The DUF5678 domain-containing protein from Cyanophyceae posed a mixed chemical problem. Its site offered a strand with backbone groups available for hydrogen bonding, hydrophobic side chains along that strand, and a neighbouring helical surface on which leucines lay among polar and charged residues. A binder had to cover the nonpolar surface while compensating any polar groups that it stripped of water.

The target sequence was: MSKTPSPEESREMLKWLNRNRSMLLDYYKNQYVAYNADKLIAHSENLQEVLELAEASGEIFALYLVPRSVASIQILPIRFLFN

The starting design was a 94-residue minibinder: SRIFELLRELVEAVLNRDPSYKEKARELKRELERRFGPGVVPIDIAVMSPNYIMVNIFKKNNEGDGVAADKDDPRLFEQLREVLKRVLGISDDQ

Backbone model:
Amino acid sequence: MSKTPSPEESREMLKWLNRNRSMLLDYYKNQYVAYNADKLIAHSENLQEVLELAEASGEIFALYLVPRSVASIQILPIRFLFN
Amino acid sequence: SRIFELLRELVEAVLNRDPSYKEKARELKRELERRFGPGVVPIDIAVMSPNYIMVNIFKKNNEGDGVAADKDDPRLFEQLREVLKRVLGISDDQ
Repeated sequence: MSKTPSPEESREMLKWLNRNRSMLLDYYKNQYVAYNADKLIAHSENLQEVLELAEASGEIFALYLVPRSVASIQILPIRFLFN
Repeated sequence: SRIFELLRELVEAVLNRDPSYKEKARELKRELERRFGPGVVPIDIAVMSPNYIMVNIFKKNNEGDGVAADKDDPRLFEQLREVLKRVLGISDDQ
């Protein structure tokens, strides 16, 4: 689990995601990706693998599940589920 | 605005681990599709920790904006309202 990004860091991460959404749709459909404002950190069809790789990097990251097609709403509540 | 109220309810449900968030997401999706058409306004919500959330609202042209905040941040919902206004042109007082 990475540290919490500042509001500005989060906005830059959102800009990265928006800039790169076409590339993600082209290459990583139906995969989880971990990213930050600078780069794609990890990807896999397996969520736990992405989390492990992204945590190992030590970097701030966010997750995105790349849809097979554009979706209206996506919720990734991965870190709030503490069963 | 109805879209803002539905978004607020969805975000609150997600942050409070309320299982009704799934139904609230469907309600918001229906309202967005009613107003803008299917698939026109993607919204991504990512929960980074129990108390920290990122919401990304964008259009198909890859323009968008978002909010990241603790759930106790008093500016969270005002910032979401401003993002909806900036990205979608939705205003409470228009």

The interfaces were generated by a model and the effects on binding predicted from them, so neither structures nor outcomes were measured. Each mutant was made from the baseline, the best binder found up to that point. At the outset, the binder's first strand paired with target Ser72, Gln74 and Leu76, its first two helices covered target Ile73 and Ile75, and its second strand faced the target's helical surface.

## Ile43Thr and Met54Glu

Binder Ile43, in the first strand, made backbone hydrogen bonds to target Ser72 and Gln74, while Met54, in the second, rested on target Leu14. When Ile43Thr and Met54Glu were introduced together, predicted affinity fell, and both were discarded. The complex could not be modelled reliably. Loss of hydrophobic surface was a plausible cause, but neither change could be singled out.

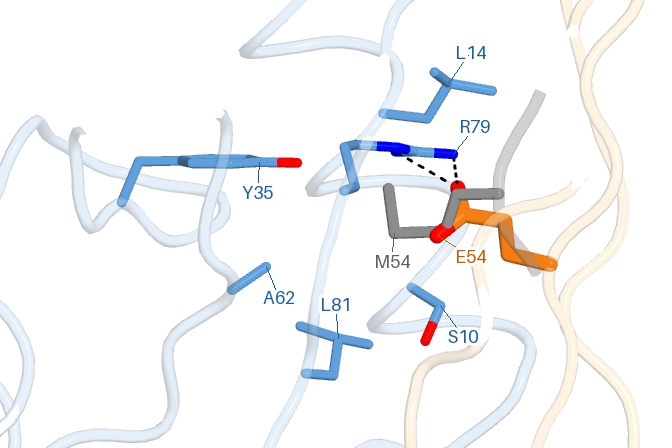
Met54Glu is shown with the old side chain in gray, the new one in orange and target residues, including Ser10, Leu14 and Ala62, in blue. Each close-up shows one of several predicted models, with close polar atoms joined by dashes; only those that persist from model to model count as bonds in the text.

## Lys29Ala

Lys29Ala shortened a residue in the binder's second helix that only grazed target Ile73. The modelled complex appeared about as stable as the baseline, which was retained. Alanine brushed target Ser72 and Ile73, and some packing shifted elsewhere, suggesting that the lysine had contributed little.

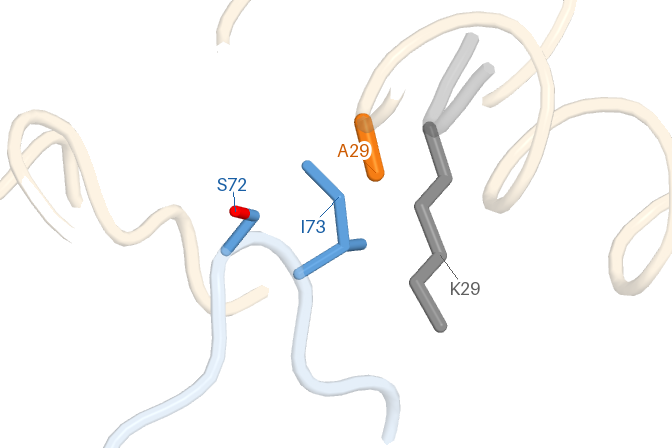
Lys29Ala is shown beside target Ser72 and Ile73.

## Glu63Pro

Glu63Pro altered a binder loop residue with no persistent target contact. This mutant was predicted to bind much as before and was not kept. Proline also stayed clear of the target, and a new hydrogen bond from the backbone of binder Gly64 to target Asn18 brought no evident benefit.

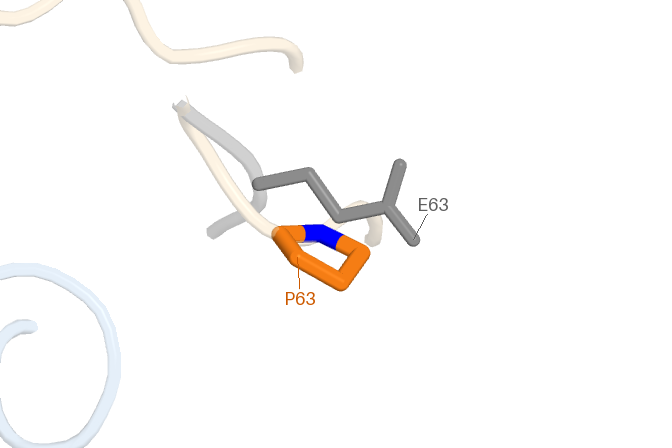
Glu63Pro is shown with no target residue near enough to be drawn.

## Asp44Asn

Binder Asp44, in the first strand, formed a salt bridge with target Arg21 and lay against target Tyr64. With Asp44Asn in the binder, predicted affinity rose, and the mutant became the baseline. Asparagine kept the tyrosine contact but lost the salt bridge, while binder Met54 reached target Met13 and binder Gly64 bonded to target Asn18. A neutral amide may have been cheaper to bury here than a carboxylate, even one with a charged partner.

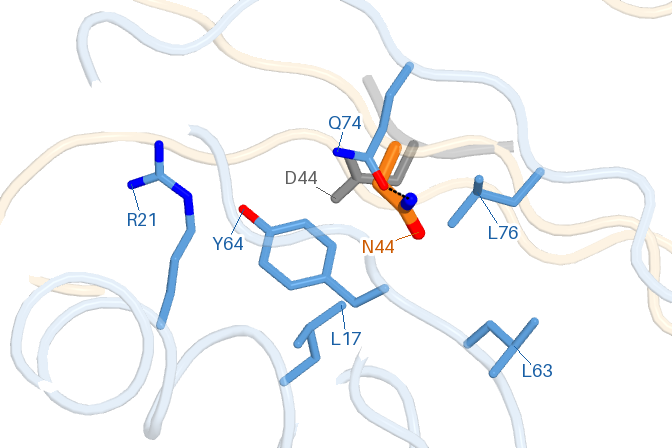
Asp44Asn is shown among target Arg21, Leu63, Tyr64 and Gln74.

## Ile43Val and Ala68Phe

Ile43Val trimmed a binder residue that paired with target Ser72 and Gln74 and touched Ile73; Ala68Phe enlarged a third-strand residue that skimmed target Ser10 and Leu14. Carrying both, the modelled complex appeared less stable than the baseline, and the pair was dropped. Valine lost the backbone bond to Ser72. Phenylalanine met target Pro5 and Ser10, but binder Met48 and Tyr52 lost their respective contacts with those residues. Either weaker strand pairing or crowding could have been responsible.

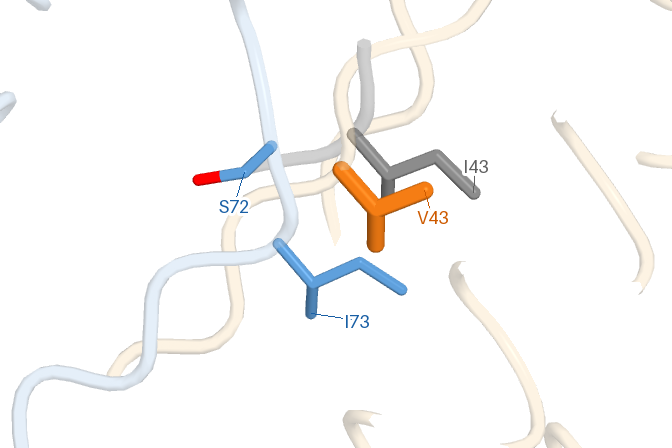
Ile43Val is shown beside target Ser72 and Ile73.

## Asn44Thr

Asn44Thr replaced the binder asparagine lying against target Tyr64. The mutant was predicted to bind more loosely, so asparagine stayed. Threonine leaned on target Gln74 instead, and binder Ile43 lost its backbone bond to target Ser72. Branching close to the backbone may have disturbed the paired strands.

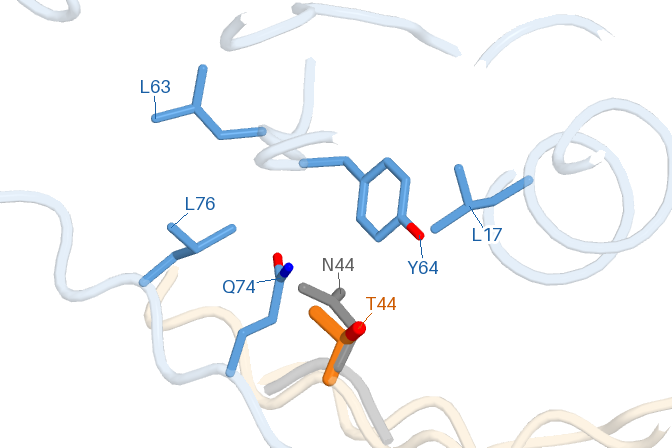
Asn44Thr is shown among target Leu63, Tyr64 and Gln74.

## Ala46Val

Binder Ala46, in the first strand, scarcely reached target Leu63 and Leu76. When Ala46Val was introduced, computed affinity rose, and the change was carried forward. Valine settled against target Leu63 and Ile78, probably filling hydrophobic space that alanine had left open. Binder Asn44 also gained a hydrogen bond to the backbone of target Leu63, although contacts with target Ser10 and Leu14 were lost elsewhere.

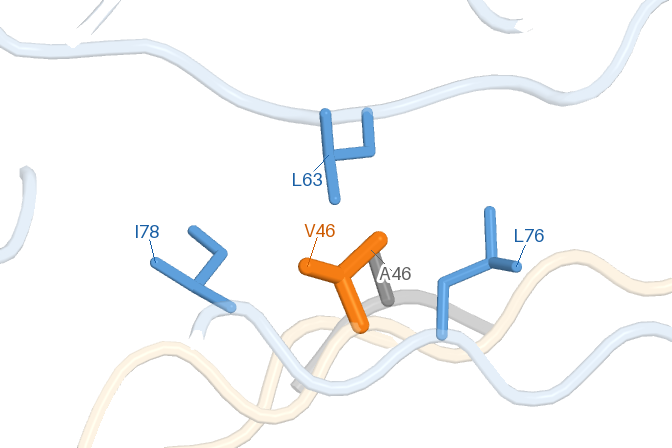
Ala46Val is shown with target Leu63, Leu76 and Ile78.

## Tyr52Asn

Tyr52Asn replaced a second-strand binder residue that covered target Thr4 and Pro5 and hydrogen-bonded to the latter's backbone. The complex was predicted to be far less stable than the baseline, and the change was rejected. No dependable binding arrangement emerged. A small amide presumably could not replace the broad face that an aromatic ring offers to proline.

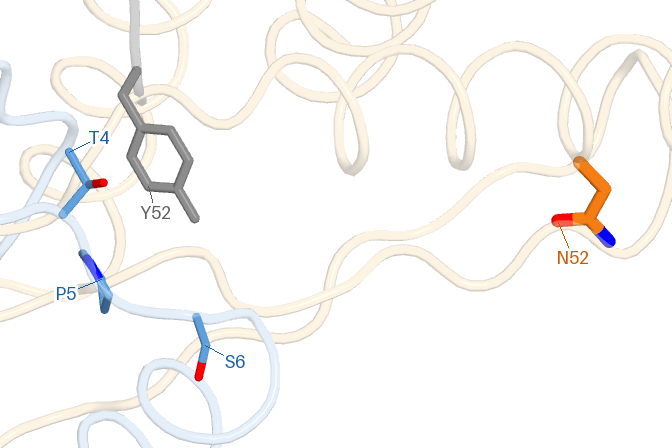
Tyr52Asn, laid onto the earlier design's pose, is shown with target Thr4, Pro5 and Ser6.

## Pro42Tyr

Pro42Tyr altered a residue in the binder's first strand that touched target Ala71. The mutant was expected to bind more loosely and was set aside. Tyrosine spread across target Tyr64, Pro67, Ala71 and Ser72, so the contacts, which had broadened, did not explain the loss.

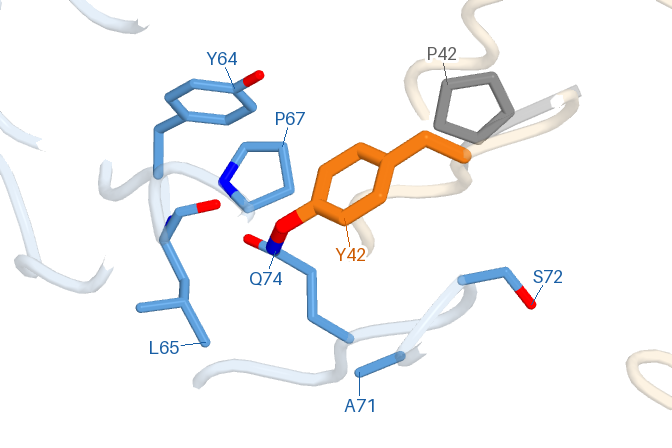
Pro42Tyr is shown among target Tyr64, Pro67, Ala71 and Ser72.

## Asn44Leu

Binder Asn44 by now touched target Tyr64 and hydrogen-bonded to target Gln74 and the Leu63 backbone. With Asn44Leu, predicted affinity fell, and the baseline stood. Leucine lay against Tyr64 and Gln74 but made neither hydrogen bond. Taken with aspartate and threonine, this suggested that the position suited a neutral polar group with asparagine's reach.

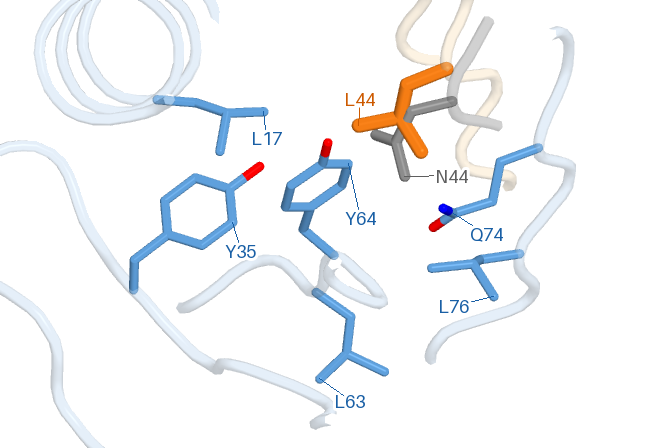
Asn44Leu is shown among target Leu63, Tyr64 and Gln74.

## Pro42Glu

Pro42Glu put an acid in place of the binder proline resting on target Ala71. The modelled complex appeared more stable, and this mutant became the baseline. Glutamate formed a salt bridge with target Arg21 and a hydrogen bond to target Tyr64, while also contacting target Pro67 and Ala71. Since tyrosine had covered similar ground unprofitably, the gain probably came from these polar interactions more than from removing proline.

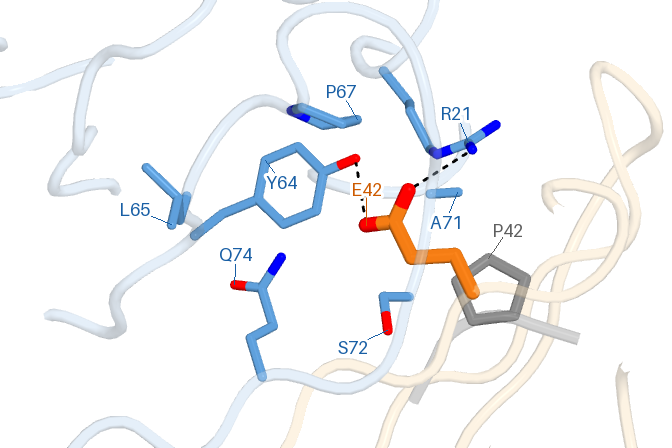
Pro42Glu is shown among target Arg21, Tyr64, Pro67 and Ala71.

## Val46Ala

Val46Ala reverted the binder residue seated against target Leu63 and Ile78. Once alanine was restored, the binder was predicted to hold the target more loosely, so valine remained. Alanine made only glancing contacts and no longer reached Ile78, supporting the inference that this space needed filling.

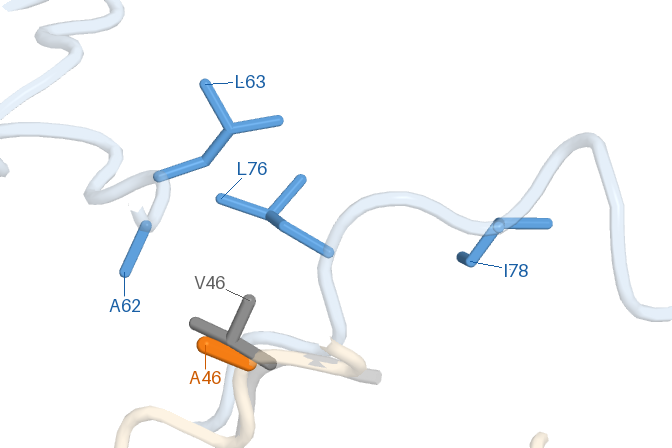
Val46Ala is shown with target Ala62, Leu63, Leu76 and Ile78.

## Glu63Gln

In this baseline, binder loop residue Glu63 lay against target Asn18. When Glu63Gln was introduced, predicted affinity held roughly level, and glutamate was retained. Glutamine made the same contact. As with proline earlier, the charge here seemed to matter little.

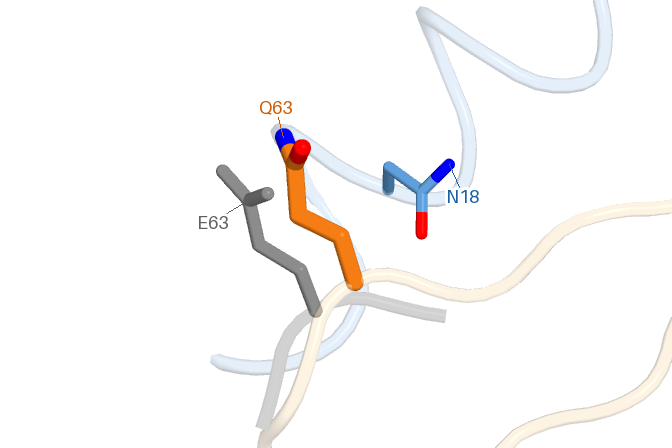
Glu63Gln is shown beside target Asn18.

## Gly39Met and Ala68Arg

Gly39Met enlarged a binder loop residue that grazed target Val70 and Ala71, and Ala68Arg enlarged the third-strand residue just touching target Ser10. Carrying both, the modelled complex appeared far less stable than the baseline, and neither was kept. Methionine made little contact, whereas arginine pressed on target Ser10 and Leu14. Binder Met48 and Met54 lost packing, and binder Asn44 lost its bond to target Leu63. Crowding at position 68 would fit the earlier phenylalanine mutant, but loss of glycine's flexibility could also have contributed.

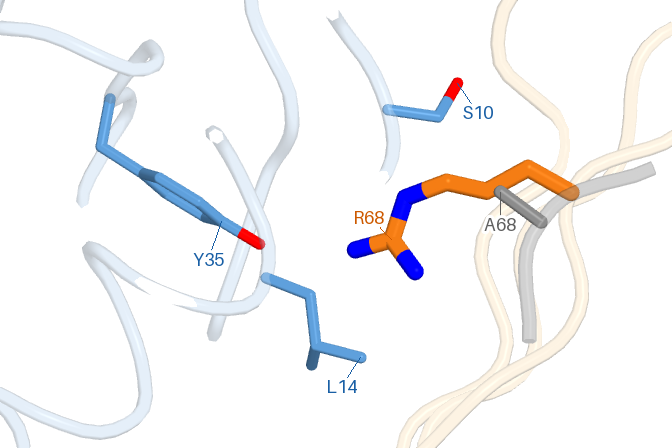
Ala68Arg is shown with target Ser10, Leu14 and Tyr35.

## Val14Phe

Val14Phe enlarged a residue in the binder's first helix that contacted target Ile75 and Phe82. The mutant was predicted to bind less tightly and was discarded. The ring kept Ile75 but exchanged Phe82 for target Phe80, so the extra bulk may have displaced packing without improving it.

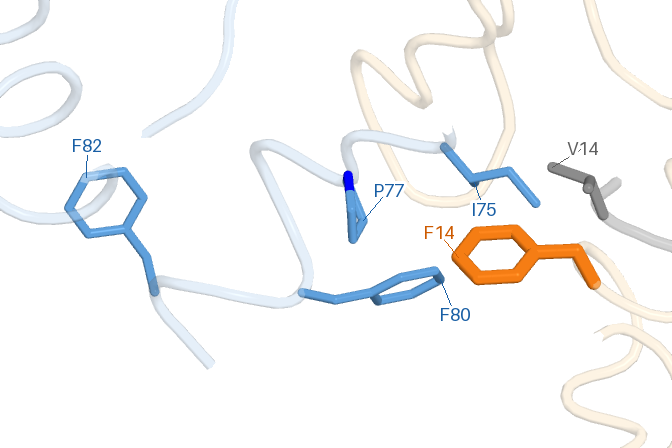
Val14Phe is shown among target Ile75, Pro77, Phe80 and Phe82.

## Tyr52Phe and Asp65Glu

Binder Tyr52 covered target Thr4 and Pro5 and hydrogen-bonded to target Ser10, while Asp65, in the binder's third strand, had no lasting contact. When Tyr52Phe and Asp65Glu were introduced together, predicted affinity rose, and both entered the baseline. Phenylalanine preserved the ring packing without the hydrogen bond, glutamate brushed target Leu14, and binder Met54 gained contact with target Ala62. The hydroxyl thus seemed dispensable, although the gain could not be assigned to either change alone.

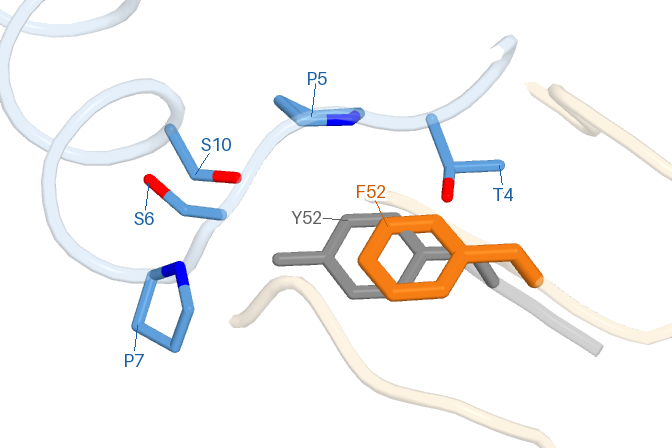
Tyr52Phe is shown with target Thr4, Pro5 and Ser10.

## Leu28Ile

Leu28Ile moved the branch point of a second-helix binder side chain resting on target Ile73. The modelled complex appeared about as stable as the baseline, so leucine stayed. Isoleucine kept the contact, suggesting that either isomer could cover this patch.

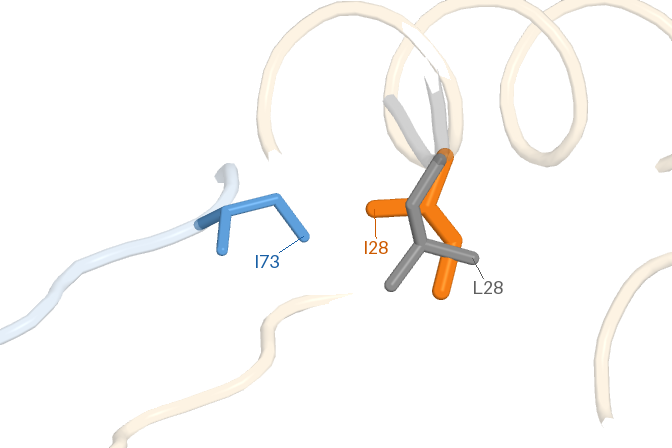
Leu28Ile is shown beside target Ile73.

## The resulting design

The best design carried Pro42Glu, Asp44Asn, Ala46Val, Tyr52Phe and Asp65Glu. Its interface was modelled with confidence, and it was predicted to bind far better than the starting design.

Its sequence was: SRIFELLRELVEAVLNRDPSYKEKARELKRELERRFGPGVVEINIVVMSPNFIMVNIFKKNNEGEGVAADKDDPRLFEQLREVLKRVLGISDDQ

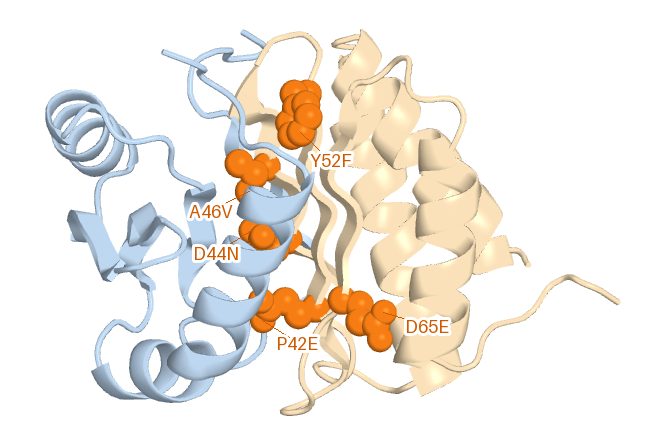
The whole final complex is shown with the target in pale blue, the binder in pale orange and the side chains that differ from the start as orange spheres.

The predictions favored a binder built around its first strand, with positions 43, 45 and 47 pairing with the target backbone from Ser72 to Ile78. Along that strand, they preferred glutamate at 42 to meet target Arg21 and Tyr64, a neutral amide at 44 to bond with target Leu63 and Gln74, and valine at 46 against target Leu63 and Ile78. They also favored an aromatic ring at binder position 52 over target Thr4 and Pro5, while aliphatic residues at 10, 14 and 28 covered target Ile75 and Ile73.

The predictions disfavored aromatic bulk at binder positions 14 and 42, aspartate, threonine or leucine at 44, alanine at 46 and especially asparagine at 52. Large residues at 39 and 68, smaller ones at 43 and an acid at 54 were suspect, but had been tested only in pairs. The changes tried at binder positions 28, 29 and 63 made little predicted difference.